# Mutating a minibinder against dTTP/UTP pyrophosphatase

The target is a dTTP/UTP pyrophosphatase from Bacteroidota.

Target sequence: MIPKNLENYRIVLASKSPRRQQLLADLGIDFETEIHEVDEVFPEGLPMEEIPQYLARLKAEPFVETLKEKDLVITSDTIVYVDGEVLGKPADYEEAVAMLQKLSGRRHEVVTGVCLTSTTKQVSFASVTDVFFKELSQEEIDYYITHYKPYDKAGAYGIQEWIGYIGIERIEGSYFNVMGLPVQHLYEELSKW

Starting binder sequence: MSKLAQAIELIYEFFDEHGEEIGFDLLEELLYRVQEIIGDDFDAKEALAFAKKYYKSGIYDREYVLELVRYMHWRQVQRNR

Computed backbone of the complex, before any changes:
Amino acid sequence: MIPKNLENYRIVLASKSPRRQQLLADLGIDFETEIHEVDEVFPEGLPMEEIPQYLARLKAEPFVETLKEKDLVITSDTIVYVDGEVLGKPADYEEAVAMLQKLSGRRHEVVTGVCLTSTTKQVSFASVTDVFFKELSQEEIDYYITHYKPYDKAGAYGIQEWIGYIGIERIEGSYFNVMGLPVQHLYEELSKW
Amino acid sequence: MSKLAQAIELIYEFFDEHGEEIGFDLLEELLYRVQEIIGDDFDAKEALAFAKKYYKSGIYDREYVLELVRYMHWRQVQRNR
Repeated sequence: MIPKNLENYRIVLASKSPRRQQLLADLGIDFETEIHEVDEVFPEGLPMEEIPQYLARLKAEPFVETLKEKDLVITSDTIVYVDGEVLGKPADYEEAVAMLQKLSGRRHEVVTGVCLTSTTKQVSFASVTDVFFKELSQEEIDYYITHYKPYDKAGAYGIQEWIGYIGIERIEGSYFNVMGLPVQHLYEELSKW
Repeated sequence: MSKLAQAIELIYEFFDEHGEEIGFDLLEELLYRVQEIIGDDFDAKEALAFAKKYYKSGIYDREYVLELVRYMHWRQVQRNR
């Protein structure tokens, strides 16, 4: 159900991610998909929660001059963060192994930044979910990479896949945030737009 | 190698053959070939409808197709369980 204050708004989701598209649709919100590519570079030394918010704001910049009254653009970025390091997408098998070894047996954070932009207002927020992996065996790591080829995934994993079933002991925060969009927090922000 | 891994390899090969981006007709061809590999845990018609509904550019790169196939496969597995 779209919040009443946004009835007659044109909602734009600036993401090609099917997961984000379906998550937004499951809120009962109609939207258009429109993407303008940006160089996803962020300054060194940003606090964890600021990194994906900075990137979400960066992704919103191309829209500012073309927005019309009653347009609302949703931009977002999700990072996997462990020991002060952002994990990107692994380039090959060996890098995927190294990432999963780094996540193995410890807590890491999945942080999604969301930016909401209209002609008169811009708001950003971050949502953090703590994710706890068991100690993963080398056999489990090799099995996952061979059977799921997670080279398109930050941190070399997707929570919804086999590795989440056998390896994630606990999360603290929103599951949907780990999937790619913190829809509960987003809905609250949309409701007070 | 799992059916999902075989489908992912097909996607890489398909883009190596056809270039960095494909149109809707080639996307349709590719997704039905993925369905032949995965079987009941992937619905090519539904995946095409999803792409048409939410990503209307009509131009699809490998990253998008990989994400689409993973997502639609996962969704179908949930329904079939």

All structures and outcomes here come from computation, and none has been measured in an experiment.

## Trial 1: p.Leu31Ile/p.Asp40Glu/p.Lys45Glu/p.Tyr55Asn

Would these mutations strengthen the binder's grip on the target?

Result: No, predicted binding stays roughly where it was. Binder loop residue Tyr55 rests against target Lys16, Thr33 and Ile35, and Asn55 gives up these contacts, which suggests they are dispensable. The other three positions make no lasting contact before or after. The starting binder remains the parent sequence, the design on which the next trial builds.

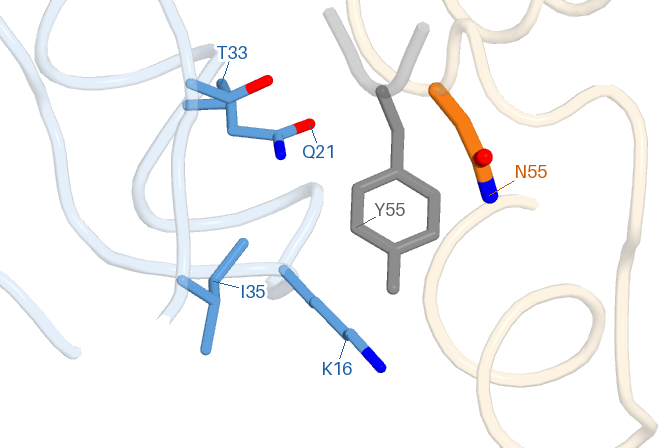
Binder p.Tyr55Asn is shown with the old side chain in gray, the new one in orange, and target Lys16, Gln21, Thr33 and Ile35 in blue. Here and below, any dashes link polar atoms that lie close in one sampled model; a bond that most other predictions lack is treated as absent in the text.

## Trial 2: p.Glu67Ile/p.Trp74Gln

Would you keep this variant or drop it?

Result: Drop it; predicted binding suffers badly. In the parent's fourth helix, Glu67 forms a salt bridge with target Arg19, and Trp74 lies against target Gln160 and Met179. The variant cannot be placed reliably on the target. Losing the charge, the large aromatic surface or both could be responsible.

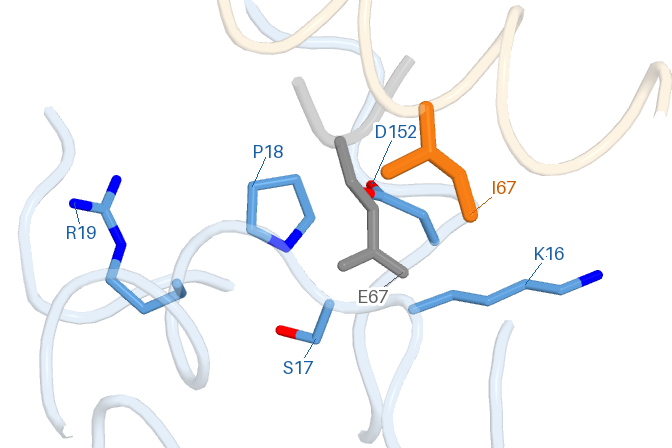
Binder p.Glu67Ile is shown with target Lys16, Ser17, Pro18, Arg19 and Asp152.

## Trial 3: p.Tyr12Trp

Can you order p.Tyr12Trp without worrying about losing binding?

Result: Yes, binding is expected to hold steady. Tyr12, in the binder's first helix, only grazes target Tyr151, and the larger tryptophan finds no stable contact. The parent sequence is unchanged.

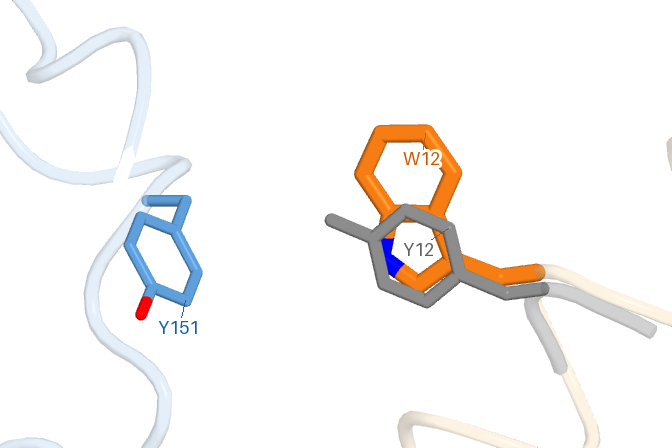
Binder p.Tyr12Trp is shown with target Tyr151.

## Trial 4: p.Ala5His

How does p.Ala5His alter the interaction with the target?

Result: The predicted interaction is diminished, so Ala5 stays. This small residue in the binder's first helix sits against target His147 and Lys149, whereas histidine touches only His147. Binder Ser2 also loses its hydrogen bond to the His147 backbone, suggesting that the added bulk displaces this end of the helix.

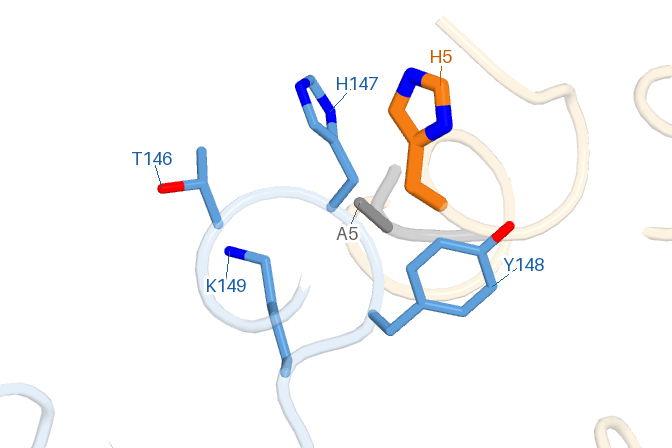
Binder p.Ala5His is shown with target Thr146, His147, Tyr148 and Lys149.

## Trial 5: p.Phe50Ser

With p.Phe50Ser, would the binder hold the target more firmly?

Result: Yes, more firmly in the model, and this becomes the parent sequence. Phe50, in the binder's third helix, leans on target Pro18 and Gln22. Serine instead forms a hydrogen bond with Gln22, whose amide may prefer a small polar partner. Distant contacts shift too: binder Ser2 now hydrogen-bonds to target Tyr148 instead of His147, and binder Ala5 trades target Lys149 for Tyr148.

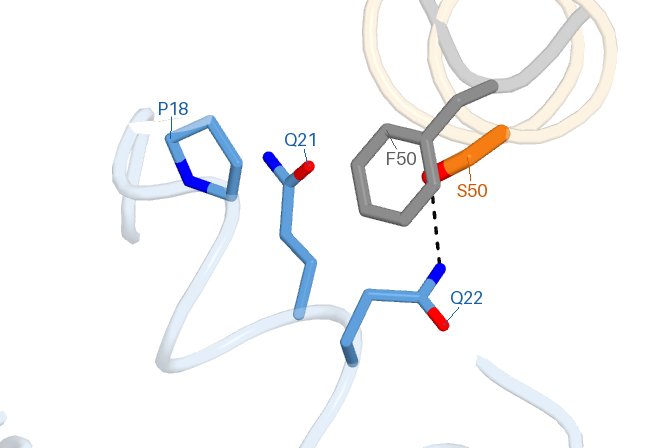
Binder p.Phe50Ser is shown with target Pro18, Gln21 and Gln22.

## Trial 6: p.Ala5Glu

Does p.Ala5Glu undermine what the parent sequence already does well?

Result: Yes, predicted binding falls sharply, and the mutation is dropped. Binder Ala5 touches target His147 and Tyr148, but glutamate keeps only His147. Binder Met1 and Leu66 also lose their respective contacts with target His147 and Asp152. As with histidine, the likely problem is too little room.

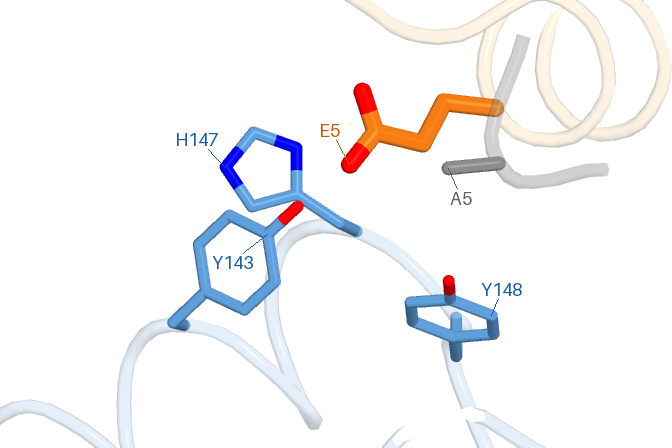
Binder p.Ala5Glu is shown with target Tyr143, His147 and Tyr148.

## Trial 7: p.Ser50Asp/p.Tyr54Ser/p.Leu66Asn/p.Tyr71Asn

Would this combination tighten the binder's grip?

Result: No, it greatly weakens the predicted grip and is discarded. In the parent, Tyr54 covers target Gln21, Ala25, Phe31 and Thr33, while Tyr71 covers target Arg19, Gln22, Leu23 and Met179. Binder Ser50 bonds to target Gln22, and binder Leu66 touches target Asp152. No dependable bound arrangement emerges for the variant. Small polar residues probably cannot replace the aromatic surfaces, though no single mutation can be blamed.

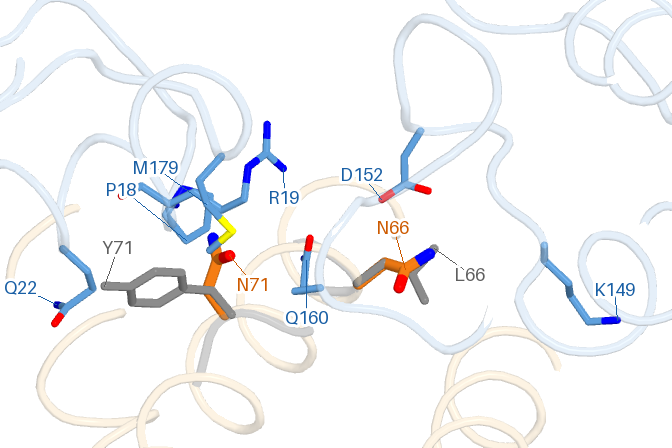
Binder p.Leu66Asn/p.Tyr71Asn is overlaid on the parent's pose, with target Pro18, Arg19, Gln22, Lys149, Asp152, Gln160 and Met179.

## Trial 8: p.Tyr12Trp

Now that the parent sequence carries Ser50, would you keep p.Tyr12Trp or drop it?

Result: Keep it; predicted binding improves, and Trp12 joins the parent sequence. Binder Tyr12 now touches target Lys149, and the broader tryptophan ring reaches both Lys149 and Tyr151. The same mutation is neutral in trial 3, so its value seems to depend on how the first helix sits.

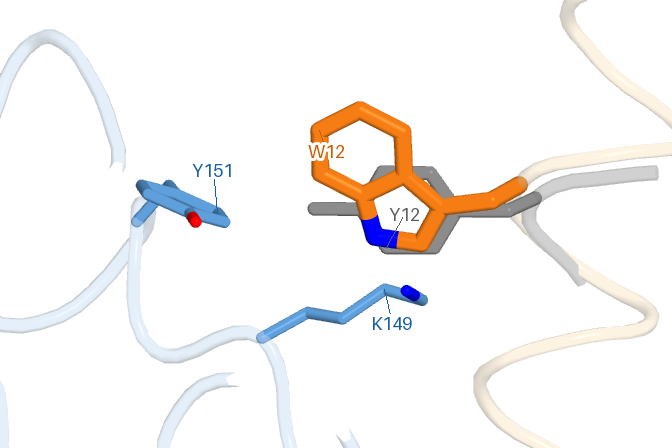
Binder p.Tyr12Trp is shown with target Lys149 and Tyr151.

## Trial 9: p.Glu67Asp/p.Arg75Lys

Can you order this pair without fear of losing binding?

Result: Yes, binding is predicted to improve, and both mutations carry forward. Binder Asp67 keeps glutamate's contacts with the target: a hydrogen bond to Ser17, packing against Pro18 and a salt bridge to Arg19. It also adds packing against Arg19. Binder Lys75, like arginine, hydrogen-bonds to target Gln22 and pairs with Asp26. Shorter side chains of the same charge may fit more snugly, but their separate effects are unknown.

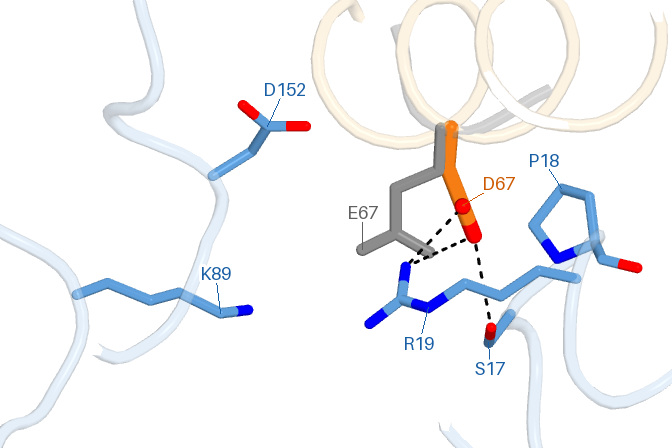
Binder p.Glu67Asp is shown with target Ser17, Pro18, Arg19, Lys89 and Asp152.

## Trial 10: p.Lys52Arg

What does p.Lys52Arg do to the interaction?

Result: It leaves the modelled interaction essentially unaltered, and the parent keeps Lys52. Neither positively charged side chain engages the target from this spot in the binder's third helix.

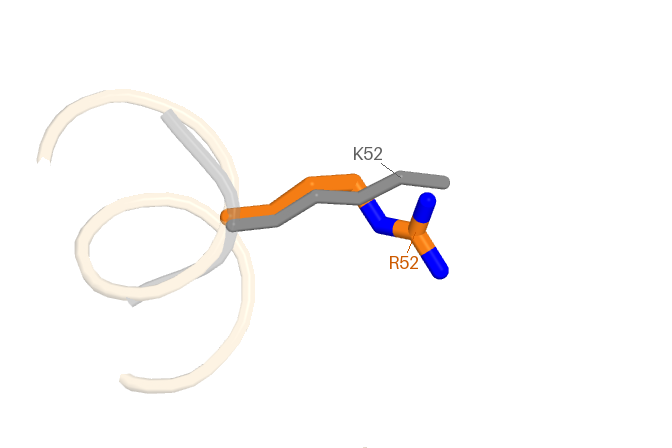
Binder p.Lys52Arg is shown, with no target residue near enough to draw.

## Trial 11: p.Ile8Phe/p.Tyr54Lys/p.Tyr55Lys/p.Asp67Phe

Would a binder carrying these mutations hold on more firmly?

Result: No, it is predicted to hold far less firmly, so the parent sequence stands. The parent's Ile8 contacts target Tyr148 and Lys149, its Tyr54 contacts Gln21, Phe31 and Thr33, and its Tyr55 contacts Lys16. The variant's placement is too uncertain to assign contacts. Phenylalanine cannot replace the salt bridge from binder Asp67 to target Arg19, and the new lysines may repel target Lys16, but the causes cannot be separated.

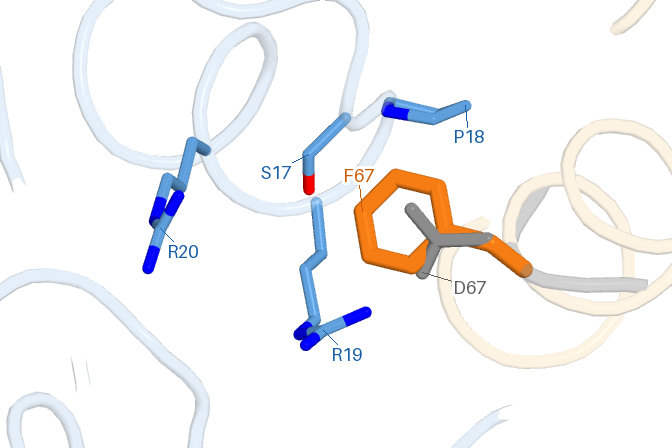
Binder p.Asp67Phe is overlaid on the parent's pose, with target Ser17, Pro18, Arg19 and Arg20.

## Trial 12: p.Tyr54Met/p.Asp67Leu/p.Leu68Val/p.Lys75Tyr

Does this set undermine the parent sequence's hold on the target?

Result: Yes, it severely undermines predicted binding and is set aside. The binder loses the charges that pair Asp67 with target Arg19 and Lys75 with target Asp26. It also gives up the Tyr54 ring and shortens residue 68, which touches target Pro18. The lost salt bridges are a plausible cause, though the model offers no trustworthy complex to check.

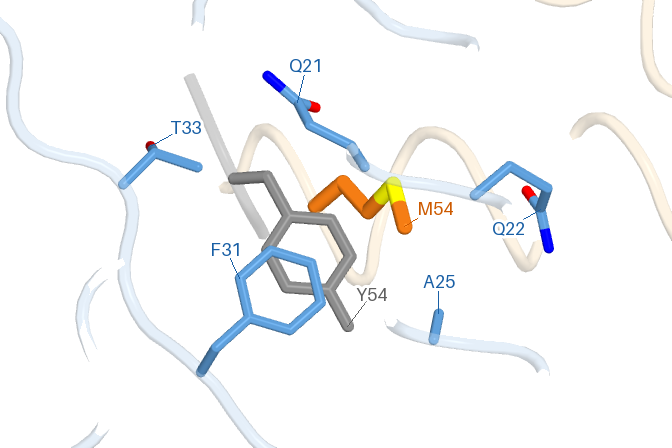
Binder p.Tyr54Met is shown with target Gln21, Gln22, Ala25, Phe31 and Thr33.

## Trial 13: p.Asp16Glu/p.Leu27Phe/p.Tyr55Asn/p.Met72Phe

Would these mutations give the binder a stronger grip?

Result: Yes, they strengthen predicted binding, and all four enter the parent sequence. Phe72, in the binder's fourth helix, lies against target Gln22 just as methionine does. Binder Asn55 gives up tyrosine's contact with target Lys16, and binder positions 16 and 27 have no lasting contact either way. A rigid ring at 72 might pack better, but the contacts do not explain the gain.

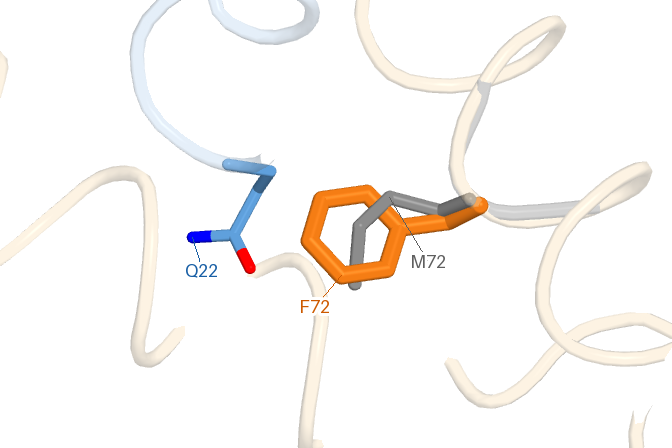
Binder p.Met72Phe is shown with target Gln22.

## Trial 14: p.Met1Tyr/p.Ala5Tyr/p.Ile8His/p.Glu9Arg

Is this a variant to keep or to drop?

Result: Drop it; computed binding suffers heavily. Binder Arg9 loses glutamate's salt bridge to target Lys149, and binder Tyr1 loses methionine's contact with target His147. Binder Tyr5 keeps target His147 but not Tyr148, echoing the other large residues tried there. Binder His8 gains a hydrogen bond to the His147 backbone but lets go of Lys149. Charge reversal and crowding may both contribute.

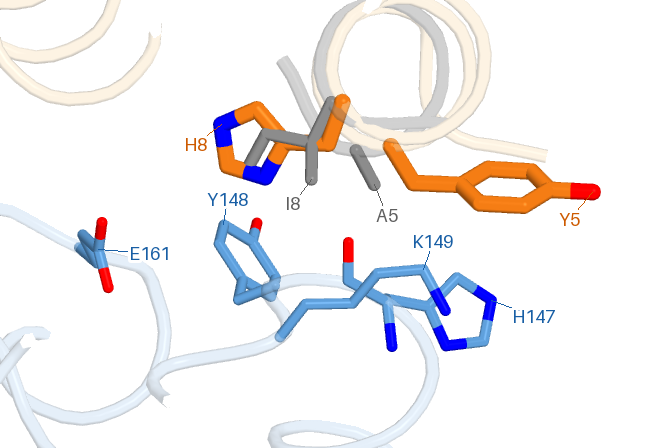
Binder p.Ala5Tyr/p.Ile8His is shown with target His147, Tyr148, Lys149 and Glu161.

## Trial 15: p.Tyr71Phe

Can you order p.Tyr71Phe and expect to retain binding?

Result: Yes, binding is predicted to hold steady, though the parent keeps Tyr71. Either ring on the binder's fourth helix nestles against target Arg19, Gln22, Leu23 and Met179. Removing the hydroxyl costs a hydrogen bond to target Asp26, which apparently adds little.

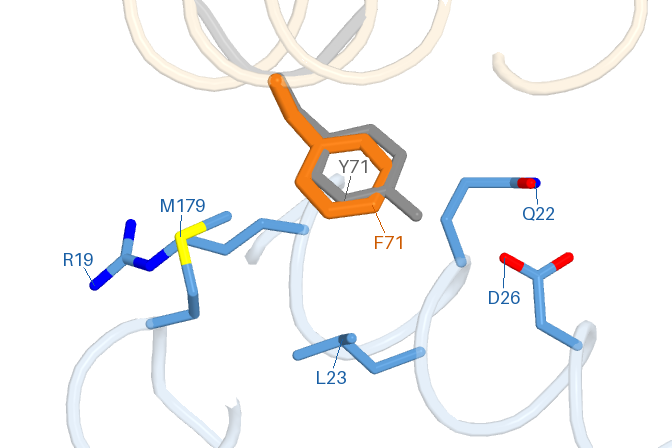
Binder p.Tyr71Phe is shown with target Arg19, Gln22, Leu23, Asp26 and Met179.

## Trial 16: p.Tyr71Phe/p.Phe72Glu

How does this pair change the interaction with the target?

Result: The predicted interaction is greatly diminished, and neither mutation is kept. Binder Glu72 loses phenylalanine's contact with target Gln22, and binder Phe71 loses target Leu23 as well as Asp26. Since p.Tyr71Phe alone is neutral, p.Phe72Glu is the likely cause, perhaps because it puts a charge where nonpolar packing is needed.

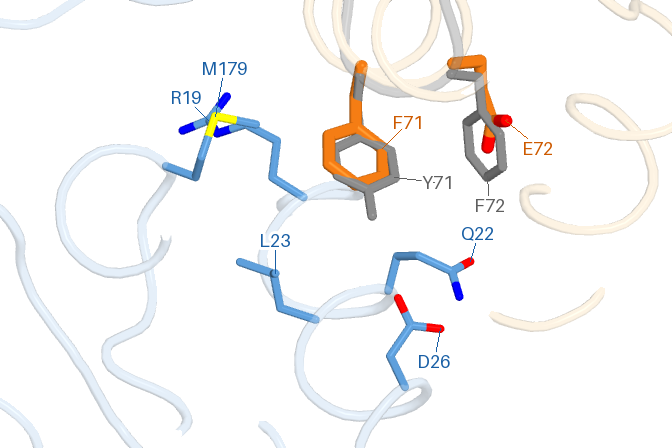
Binder p.Tyr71Phe/p.Phe72Glu is shown with target Arg19, Gln22, Leu23, Asp26 and Met179.

## Trial 17: p.Leu68Tyr

With p.Leu68Tyr, would the binder hold the target more firmly?

Result: No, far less firmly by prediction, so Leu68 stays. Both side chains touch target Pro18 from the binder's fourth helix, so the contacts leave the loss unexplained. Tyrosine may be too bulky for the space.

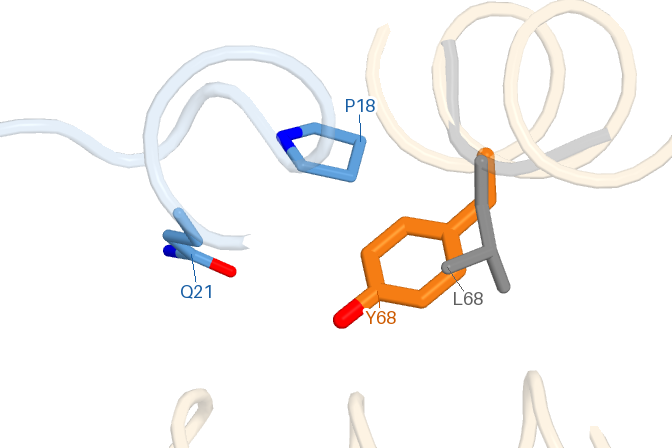
Binder p.Leu68Tyr is shown with target Pro18 and Gln21.

## The resulting design

The best design overall comes from trial 13 and is predicted, with a confidently modelled interface, to bind far better than the starting binder. It carries p.Tyr12Trp/p.Asp16Glu/p.Leu27Phe/p.Phe50Ser/p.Tyr55Asn/p.Glu67Asp/p.Met72Phe/p.Arg75Lys.

Final binder sequence: MSKLAQAIELIWEFFEEHGEEIGFDLFEELLYRVQEIIGDDFDAKEALASAKKYNKSGIYDREYVLDLVRYFHWKQVQRNR

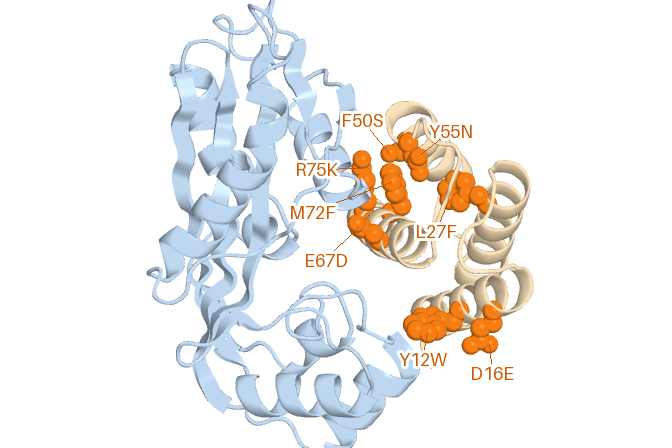
The final complex is shown with the target in pale blue, the binder in pale orange, and side chains that differ from the start as orange spheres.

## What this target wants from a binder

The predictions favor a fourth helix that combines matched charges with nonpolar packing. Binder Asp67 pairs with target Arg19, and binder Lys75 with target Asp26. Between them, the favored binder residues are leucine at 68, tyrosine or phenylalanine at 71 and a nonpolar residue such as phenylalanine at 72. Binder Trp74 covers target Gln160, Tyr175 and Met179, though it is never tested alone. Binder Glu63 and Arg70 add salt bridges whose importance is untested.

Along the target loop around Lys149, the predictions favor a first helix with a small Ala5 and a broad Trp12, alongside the retained nonpolar Ile8 and acidic Glu9. In the third helix, they favor a small polar Ser50 facing target Gln22, with aromatic Tyr54 retained against target Phe31 and Thr33. Binder positions 52 and 55 appear more tolerant.

The changes to avoid, by these predictions, are larger residues at binder position 5, tyrosine at 68 and glutamate at 72. Every variant that removes the acid at 67 or the ring at 54 also fares far worse, although always in the company of other mutations.